# Substitutions in a minibinder against a bacterial hypoxanthine phosphoribosyltransferase

The target was a bacterial hypoxanthine phosphoribosyltransferase, an enzyme of purine salvage.

Target sequence: MRAYKLLISEEKIASKVDDLARRIASGMGGSTTILVGLLTGSVVFLSDLMRRLNHHGMSPQIDFMIISSYKDSTDSPGEIEIVQNVRIDVKGKTVLLVDDIIDTGRTMSAARRLLYEKGASSVVICAFLDKPSRRKADIKPDYYGFAIDDQFVVGYGLDADNRYRGLPFIATLEE

The site combined a hydrophobic patch (L39, V43, V44, F64), polar helical residues (E10, S47, D48, R51) and a loop running from N162 to F169. The binder had 63 residues and met this surface with two helices and neighbouring loops.

Starting binder: RRRRDRDGDDDDAFDAALAADDAGNLLALLQWIKNNYGPDNPELYDEIDDMMDEFDEYYAARQ

Here is the predicted structure of the unmutated complex.
């Protein structure tokens, strides 16, 4: 394992997740909401978020989507494939769509489009990390934890080569 | 206590999941995802297994 430098401590993460949950429950607490996570990285954040939402009086149904990107022809860069759509009927519902990080926004934008195609009345975007310097799609989070600079991060579900997801904090890798 | 679910309210089962510590809740959610989405998505199945192993290692190190 390479050395890493702490960026966001476990304590700051826990405090921010509770603050997000409080704000989300206040803004959305009167509606029937489905919480939809994008597999796989969002699961750590979503696990904490759902517990804090419940603490603040909001207990949504939970579902997931799997979206992958095809790369790489020069003719079709950034193509998106739905691998698994939601299983709960979202018609007429509000969806709180959750990911660990939004950088380009392509995956989140595709997920939002598919949810509207499924009949969702509203899709609210939440990401624990926002990296707006890398944004390509016309999307931004309605709720976010921390905005970060253009730097590679691991921990709290974020990986490098399927490693480091278990760190309870967010870090940059040295070297 | 329970069982009825009966009293039924889905909150009892949900409250029990929320009463688990953070590591226990996460592992339970990962297992649920593996069981419900994994059979149709073999790469996800393998990825979830790797995540659960990593989290078990980290959880054990915090004991």
């Amino acid at each position: 394992m390479r050395a890493y430098k702490l960026l966001i401590s476990e304590e700051k993460i826990a405090s921010k997740v509770d603050d997000l949950a409080r704000r989300i429950a206040s803004g959305m607490g009167g509606s029937t909401t489905i919480l939809v996570g994008l597999l796989t990285g969002s699961v750590v954040f979503l696990s904490d978020l759902m517990r804090r939402l419940n603490h603040h009086g909001m207990s949504p149904q939970i579902d997931f989507m799997i979206i992958s990107s095809y790369k790489d022809s020069t003719d079709s860069p950034g193509e998106i494939e739905i691998v698994q759509n939601v299983r709960i009927d979202v018609k007429g519902k509000t969806v709180l769509l959750v990911d660990d990080i939004i950088d380009t926004g392509r995956t989140m934008s595709a997920a939002r489009r598919l949810l509207y195609e499924k009949g969702a009345s509203s899709v609210v975007i939440c990401a624990f990390l926002d990296k707006p310097s890398r944004r390509k799609a016309d999307i931004k989070p309605d709720y976010y934890g921390f905005a970060i600079d253009d730097q590679f991060v691991v921990g709290y579900g974020l990986d490098a080569d399927n490693r480091y997801r278990g760190l309870p904090f967010i870090a940059t890798l040295e070297e | 206590r329970r069982r009825r679910d009966r009293d039924g309210d889905d909150d009892d089962a949900f409250d029990a999941a929320l009463a688990a510590d953070d590591a226990g809740n996460l592992l339970a959610l990962l297992q649920w995802i593996k069981n419900n989405y994994g059979p149709d998505n073999p790469e996800l199945y393998d990825e979830i297994d790797d995540m659960m192993d990593e989290f078990d290692e980290y959880y054990a190190a915090r004991q």

All structures and effects were computed by scoring predicted interfaces, and none was measured. Each variant was built on and compared with the template, meaning the best design up to that point. Substitutions always refer to the binder.

## Variant 1: N25Q+L44S

N25, in the first helix, hydrogen-bonded to the backbone of target S47 and lay against R51. L44, in the second, touched target L39 and T40. The pair was predicted to weaken binding, and no reliable pose emerged. A longer amide may have misplaced the hydrogen bond, or serine may have left hydrophobic surface uncovered.

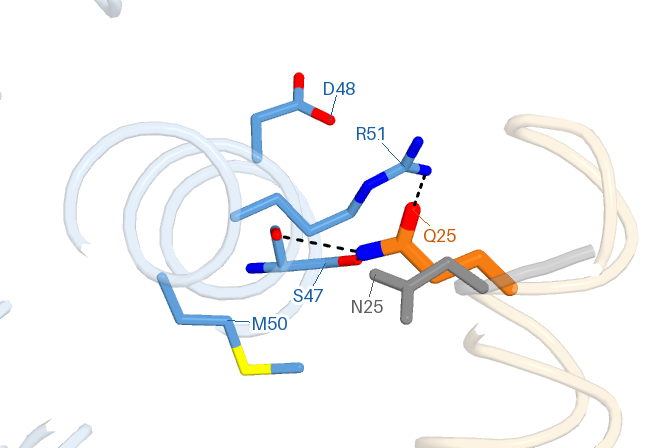
N25Q beside target S47, D48, M50 and R51, with the old side chain gray, the new one orange and target residues blue. Throughout, dashed lines are the polar contacts of just the one model drawn; the text counts only contacts that most of the models share.

## Variant 2: I33F

I33, in the first helix, sat against target L39, V43 and F64. With phenylalanine there, the modelled interface deteriorated. The binder could not be placed with confidence, but since the side chain stayed hydrophobic, size or shape was the likely problem.

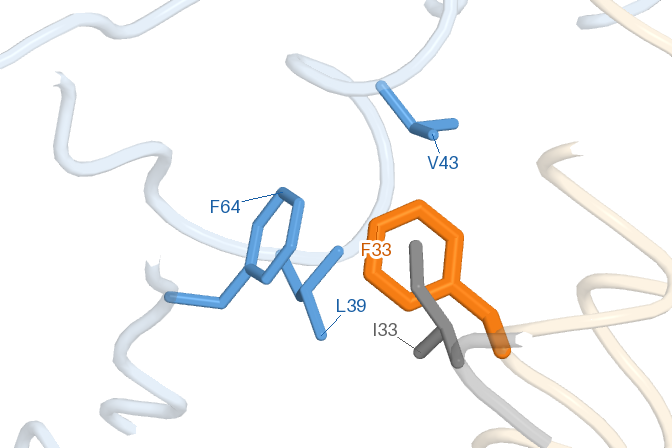
I33F with target L39, V43 and F64.

## Variant 3: I33H+Y58L

I33 was replaced again, along with Y58, which rested on target L167 and P168 from the second helix. This was a far poorer predicted binder, with an uncertain pose. A polar ring probably suited the hydrophobic patch badly, though losing the tyrosine may also have contributed.

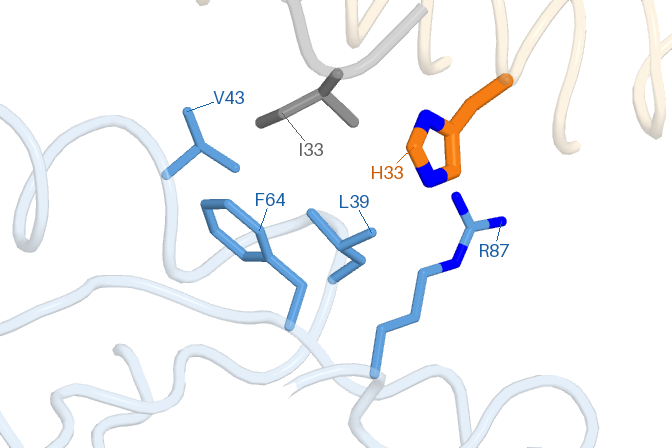
I33H, laid onto the earlier design's pose, with target L39, V43, F64 and R87.

## Variant 4: L26N+F55Y

L26, in the first helix, touched target V43 and V44, while F55, in the second, touched V44, R165 and G166. Predicted binding was essentially unchanged, and the template was kept. N26 hydrogen-bonded to target S47 and R51, and Y55 retained only G166. New polar contacts may have offset the lost hydrophobic ones.

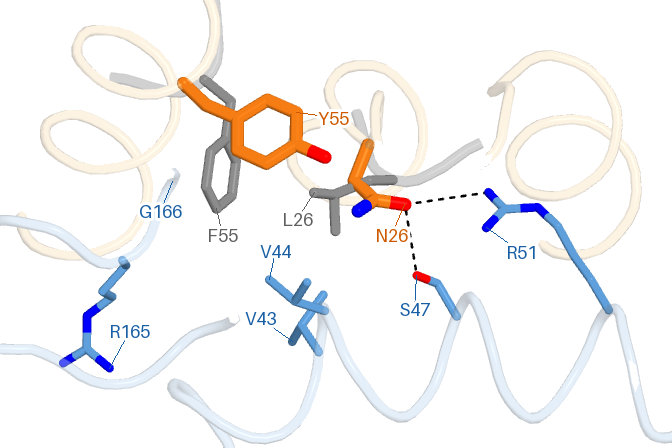
L26N+F55Y with target V43, V44, S47, R51, R165 and G166.

## Variant 5: D21E

D21, in the loop before the first helix, only grazed target R51. Lengthening it left the modelled interface about as good as before. E21 brushed target N54 instead, suggesting that neither acid contributed much.

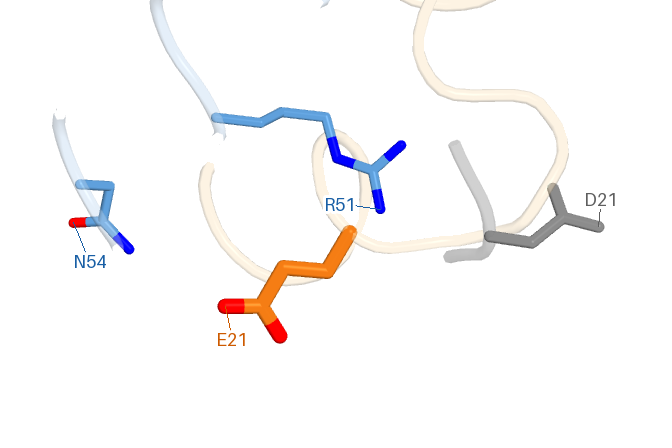
D21E near target R51 and N54, with the old binder laid onto the new pose.

## Variant 6: Y37L

Y37, at the end of the first helix, hydrogen-bonded to target D63 and lay against F64, Q84 and R87. Leucine made no clear difference to predicted binding and was not adopted. It kept only F64, while binder L26, L29 and N36 gained contacts with target S47, L46 and F64, respectively, and some other contacts lapsed. Hydrophobic cover of F64 may have mattered more than the tyrosine's hydrogen bond.

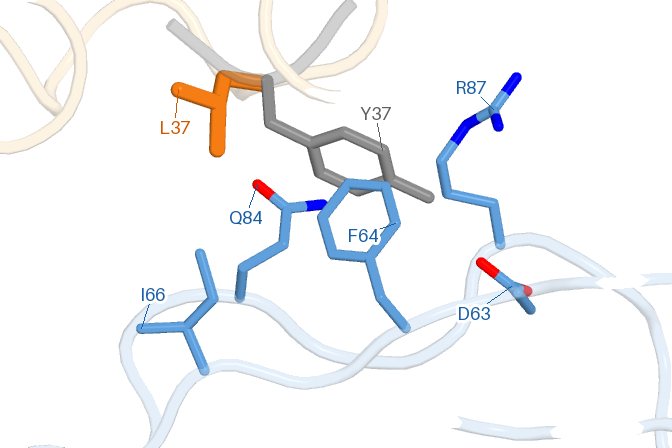
Y37L with target D63, F64, I66, Q84 and R87.

## Variant 7: D50E

D50, in the second helix, formed a hydrogen bond with target N162. The glutamate variant was a comparable predicted binder. E50 hardly reached N162, so that bond was probably dispensable.

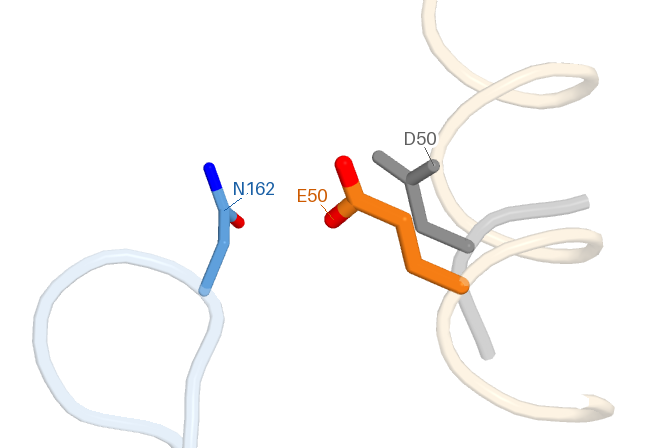
D50E with target N162.

## Variant 8: Y37R+L44M

This variant replaced both the tyrosine that met target D63, F64, Q84 and R87 and the leucine that met L39 and T40. The modelled interface deteriorated, leaving no dependable pose. Arginine would have put positive charge near target R87 and hydrophobic F64, but its effect could not be separated from the methionine's.

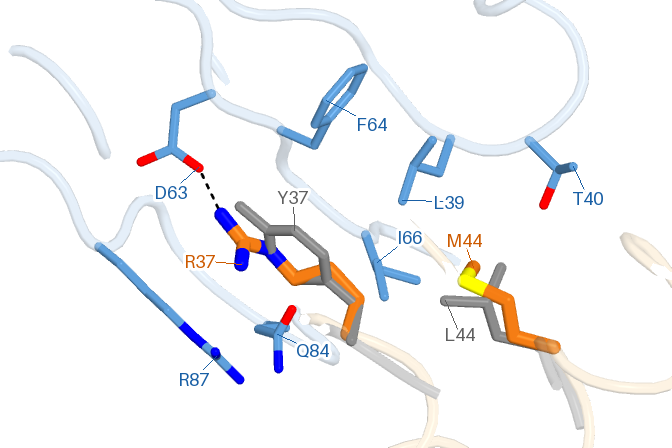
Y37R+L44M with target L39, T40, D63, F64, I66, Q84 and R87.

## Variant 9: Y37D

Here Y37 alone was replaced, exchanging the ring against target F64 for a short acid. The substitution was predicted to weaken binding, and the pose was unresolved. Aspartate would cover F64 poorly and might repel target D63. Alongside the leucine result, this suggested a need for uncharged, hydrophobic bulk.

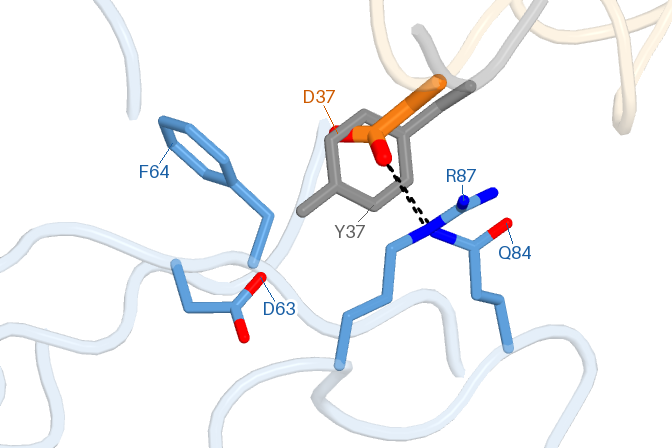
Y37D with target D63, F64, Q84 and R87.

## Variant 10: F14L

F14, in the binder's long N-terminal loop, made marginal contact with target M50. Predicted binding held steady with leucine. L14 was similarly peripheral, skimming target I62, and binder L26 gained contact with S47. The aromatic ring seemed unnecessary.

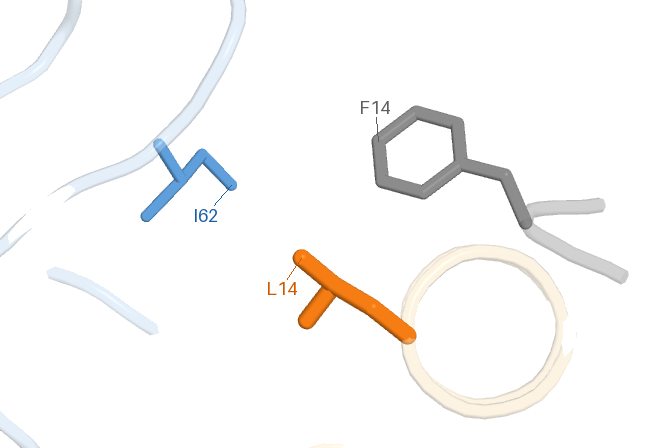
F14L near target I62, with the old binder laid onto the new pose.

## Variant 11: I33N+L44V

Both original residues touched target L39, with I33 also reaching V43 and F64, and L44 reaching T40. The result was a much poorer predicted binder that lacked a trustworthy pose. An amide in the hydrophobic patch was a plausible cause, although the shorter valine could have shared the blame.

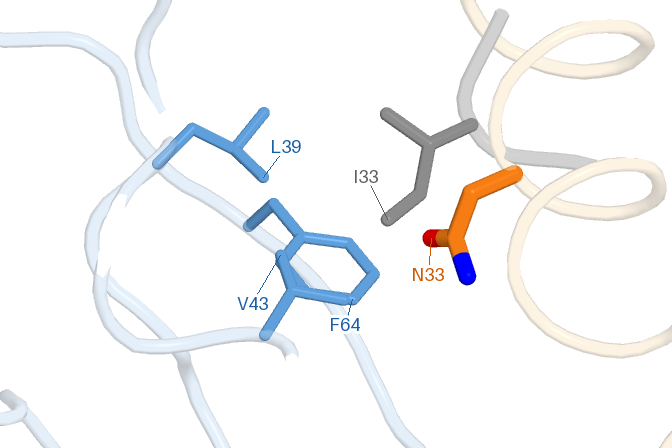
I33N, laid onto the earlier design's pose, with target L39, V43 and F64.

## Variant 12: N25L+L29Q

N25 supplied its hydrogen bond to the backbone of target S47, and L29, a helical turn away, touched V43 and S47. The modelled interface deteriorated sharply, and no convincing placement was found. Leucine could not make the side-chain hydrogen bond, and glutamine brought polarity next to V43. Either mismatch might have been responsible.

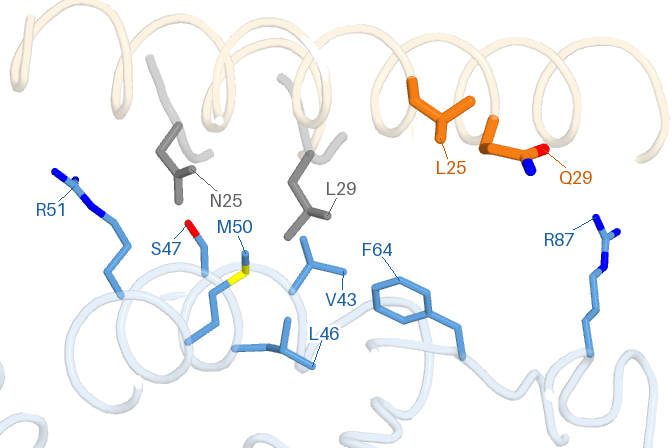
N25L+L29Q, laid onto the earlier design's pose, with target V43, L46, S47, M50, R51, F64 and R87.

## Variant 13: R62A

R62, near the binder's C-terminus, formed a salt bridge with target E10. Removing it had little effect on predicted binding, and the template stayed. A62 had no lasting contact, while binder D21, N41 and L44 gained contacts with target R51, Q84 and I66, respectively. The salt bridge may have been worth little, or these gains made up for it.

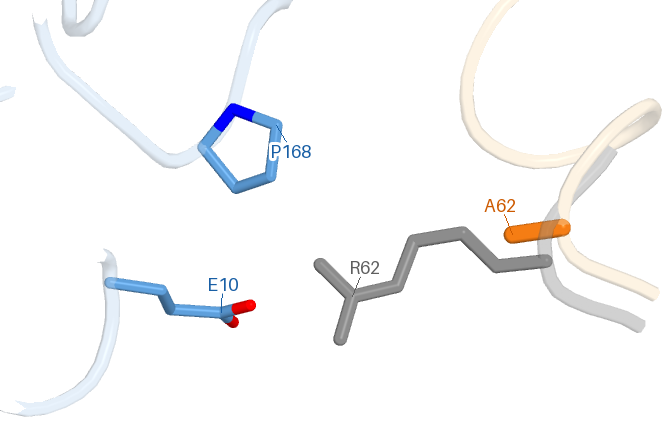
R62A with target E10 and P168.

## Variant 14: L30A

L30, in the first helix, touched only target V43. Alanine was predicted to strengthen binding greatly, and this variant became the template. A30 made no persistent contact itself. Binder N41 gained a hydrogen bond to target Q84 and L44 reached I66, while binder E47 lost its salt bridge to R165.

The contacts did not explain the gain, since the same additions had appeared with R62A to no benefit. Removing bulk may have let the helices settle more favorably.

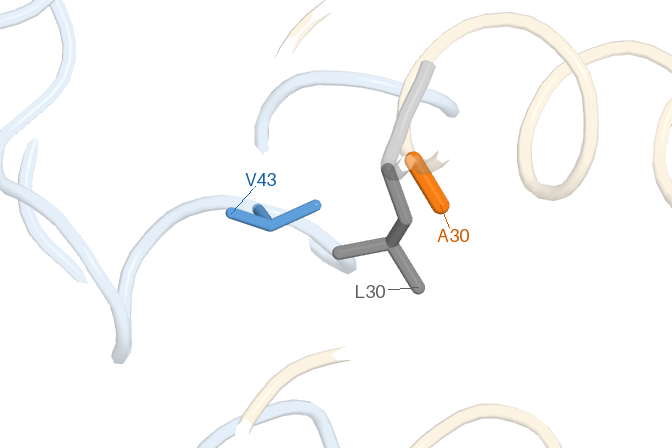
L30A with target V43.

## Variant 15: D22R+F55T

In the L30A template, D22, at the start of the first helix, formed a salt bridge with target R51 but also lay near the like-charged D48. F55 now touched only target G166. The modelled interface improved, and both substitutions were carried forward.

R22 formed salt bridges with target E10 and D48. T55 stayed against G166 and added a hydrogen bond to its backbone. Binder N25 and L26 also gained hydrogen bonds to target S47, while L44 lost I66. Turning repulsion into attraction and engaging an exposed backbone were both plausible benefits, but neither substitution was tested alone.

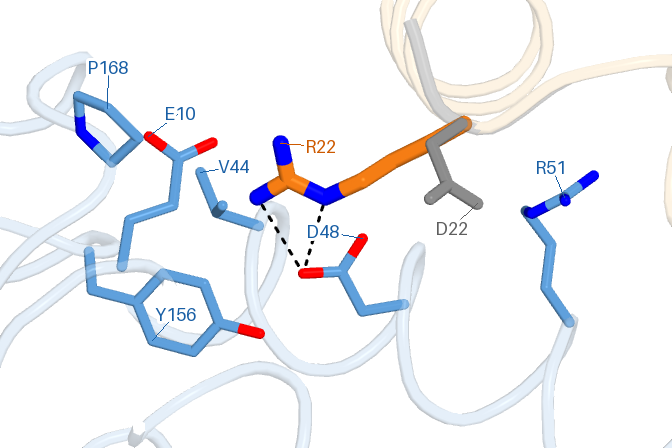
D22R with target E10, V44, D48, R51, Y156 and P168.

## Variant 16: R6F+D50Q

R6, in the N-terminal loop, had no stable contact with the target, and D50 by now only skirted target N162. The variant was neither a better nor a poorer predicted binder and was set aside. F6 remained unengaged and Q50 lay against N162. Binder L26 and L29 regained target V43, but N25 lost its hydrogen bonds to S47, so gains and losses may have cancelled.

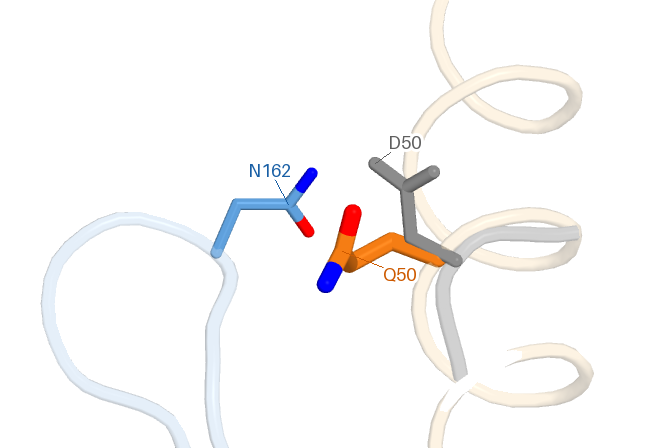
D50Q with target N162.

## The final design and what the target wants

The best design carried D22R+L30A+F55T. It was a far better predicted binder than the start, with a confidently modelled interface.

Final binder: RRRRDRDGDDDDAFDAALAADRAGNLLALAQWIKNNYGPDNPELYDEIDDMMDETDEYYAARQ

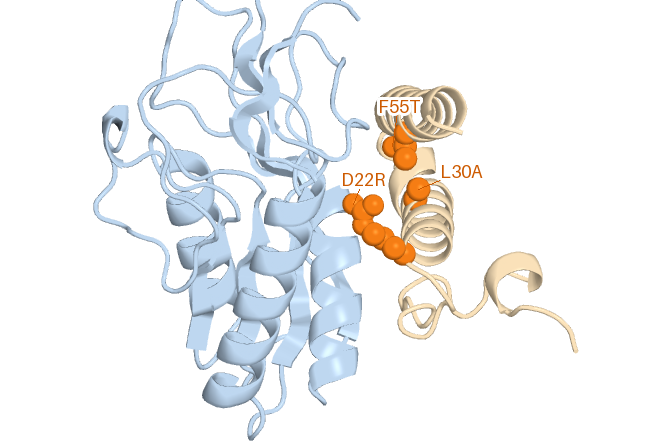
The final complex, with the target pale blue, the binder pale orange and side chains that differ from the start as orange spheres.

The predictions favored a well-fitted hydrophobic centre against target L39, V43 and F64. Binder position 33 did best with isoleucine, and 37 accepted tyrosine or leucine. Position 30 favored small alanine over leucine. N25, L29 and L44 appeared worth keeping, though they were only changed in pairs.

Around that centre, the predictions favored arginine at binder position 22, facing target E10 and D48, together with threonine at 55, bonding to the G166 backbone. In the final model, binder E54 also hydrogen-bonded to the backbone of target Y164 to G166, and Y58 covered P168 and F169. Positions 14, 21, 50 and 62 tolerated the substitutions tried.

The predictions argued against a bulky ring at 33 and an acid at 37. Less directly, they disfavored polar residues at 29 and 33, arginine at 37, and negative charge beside target D48.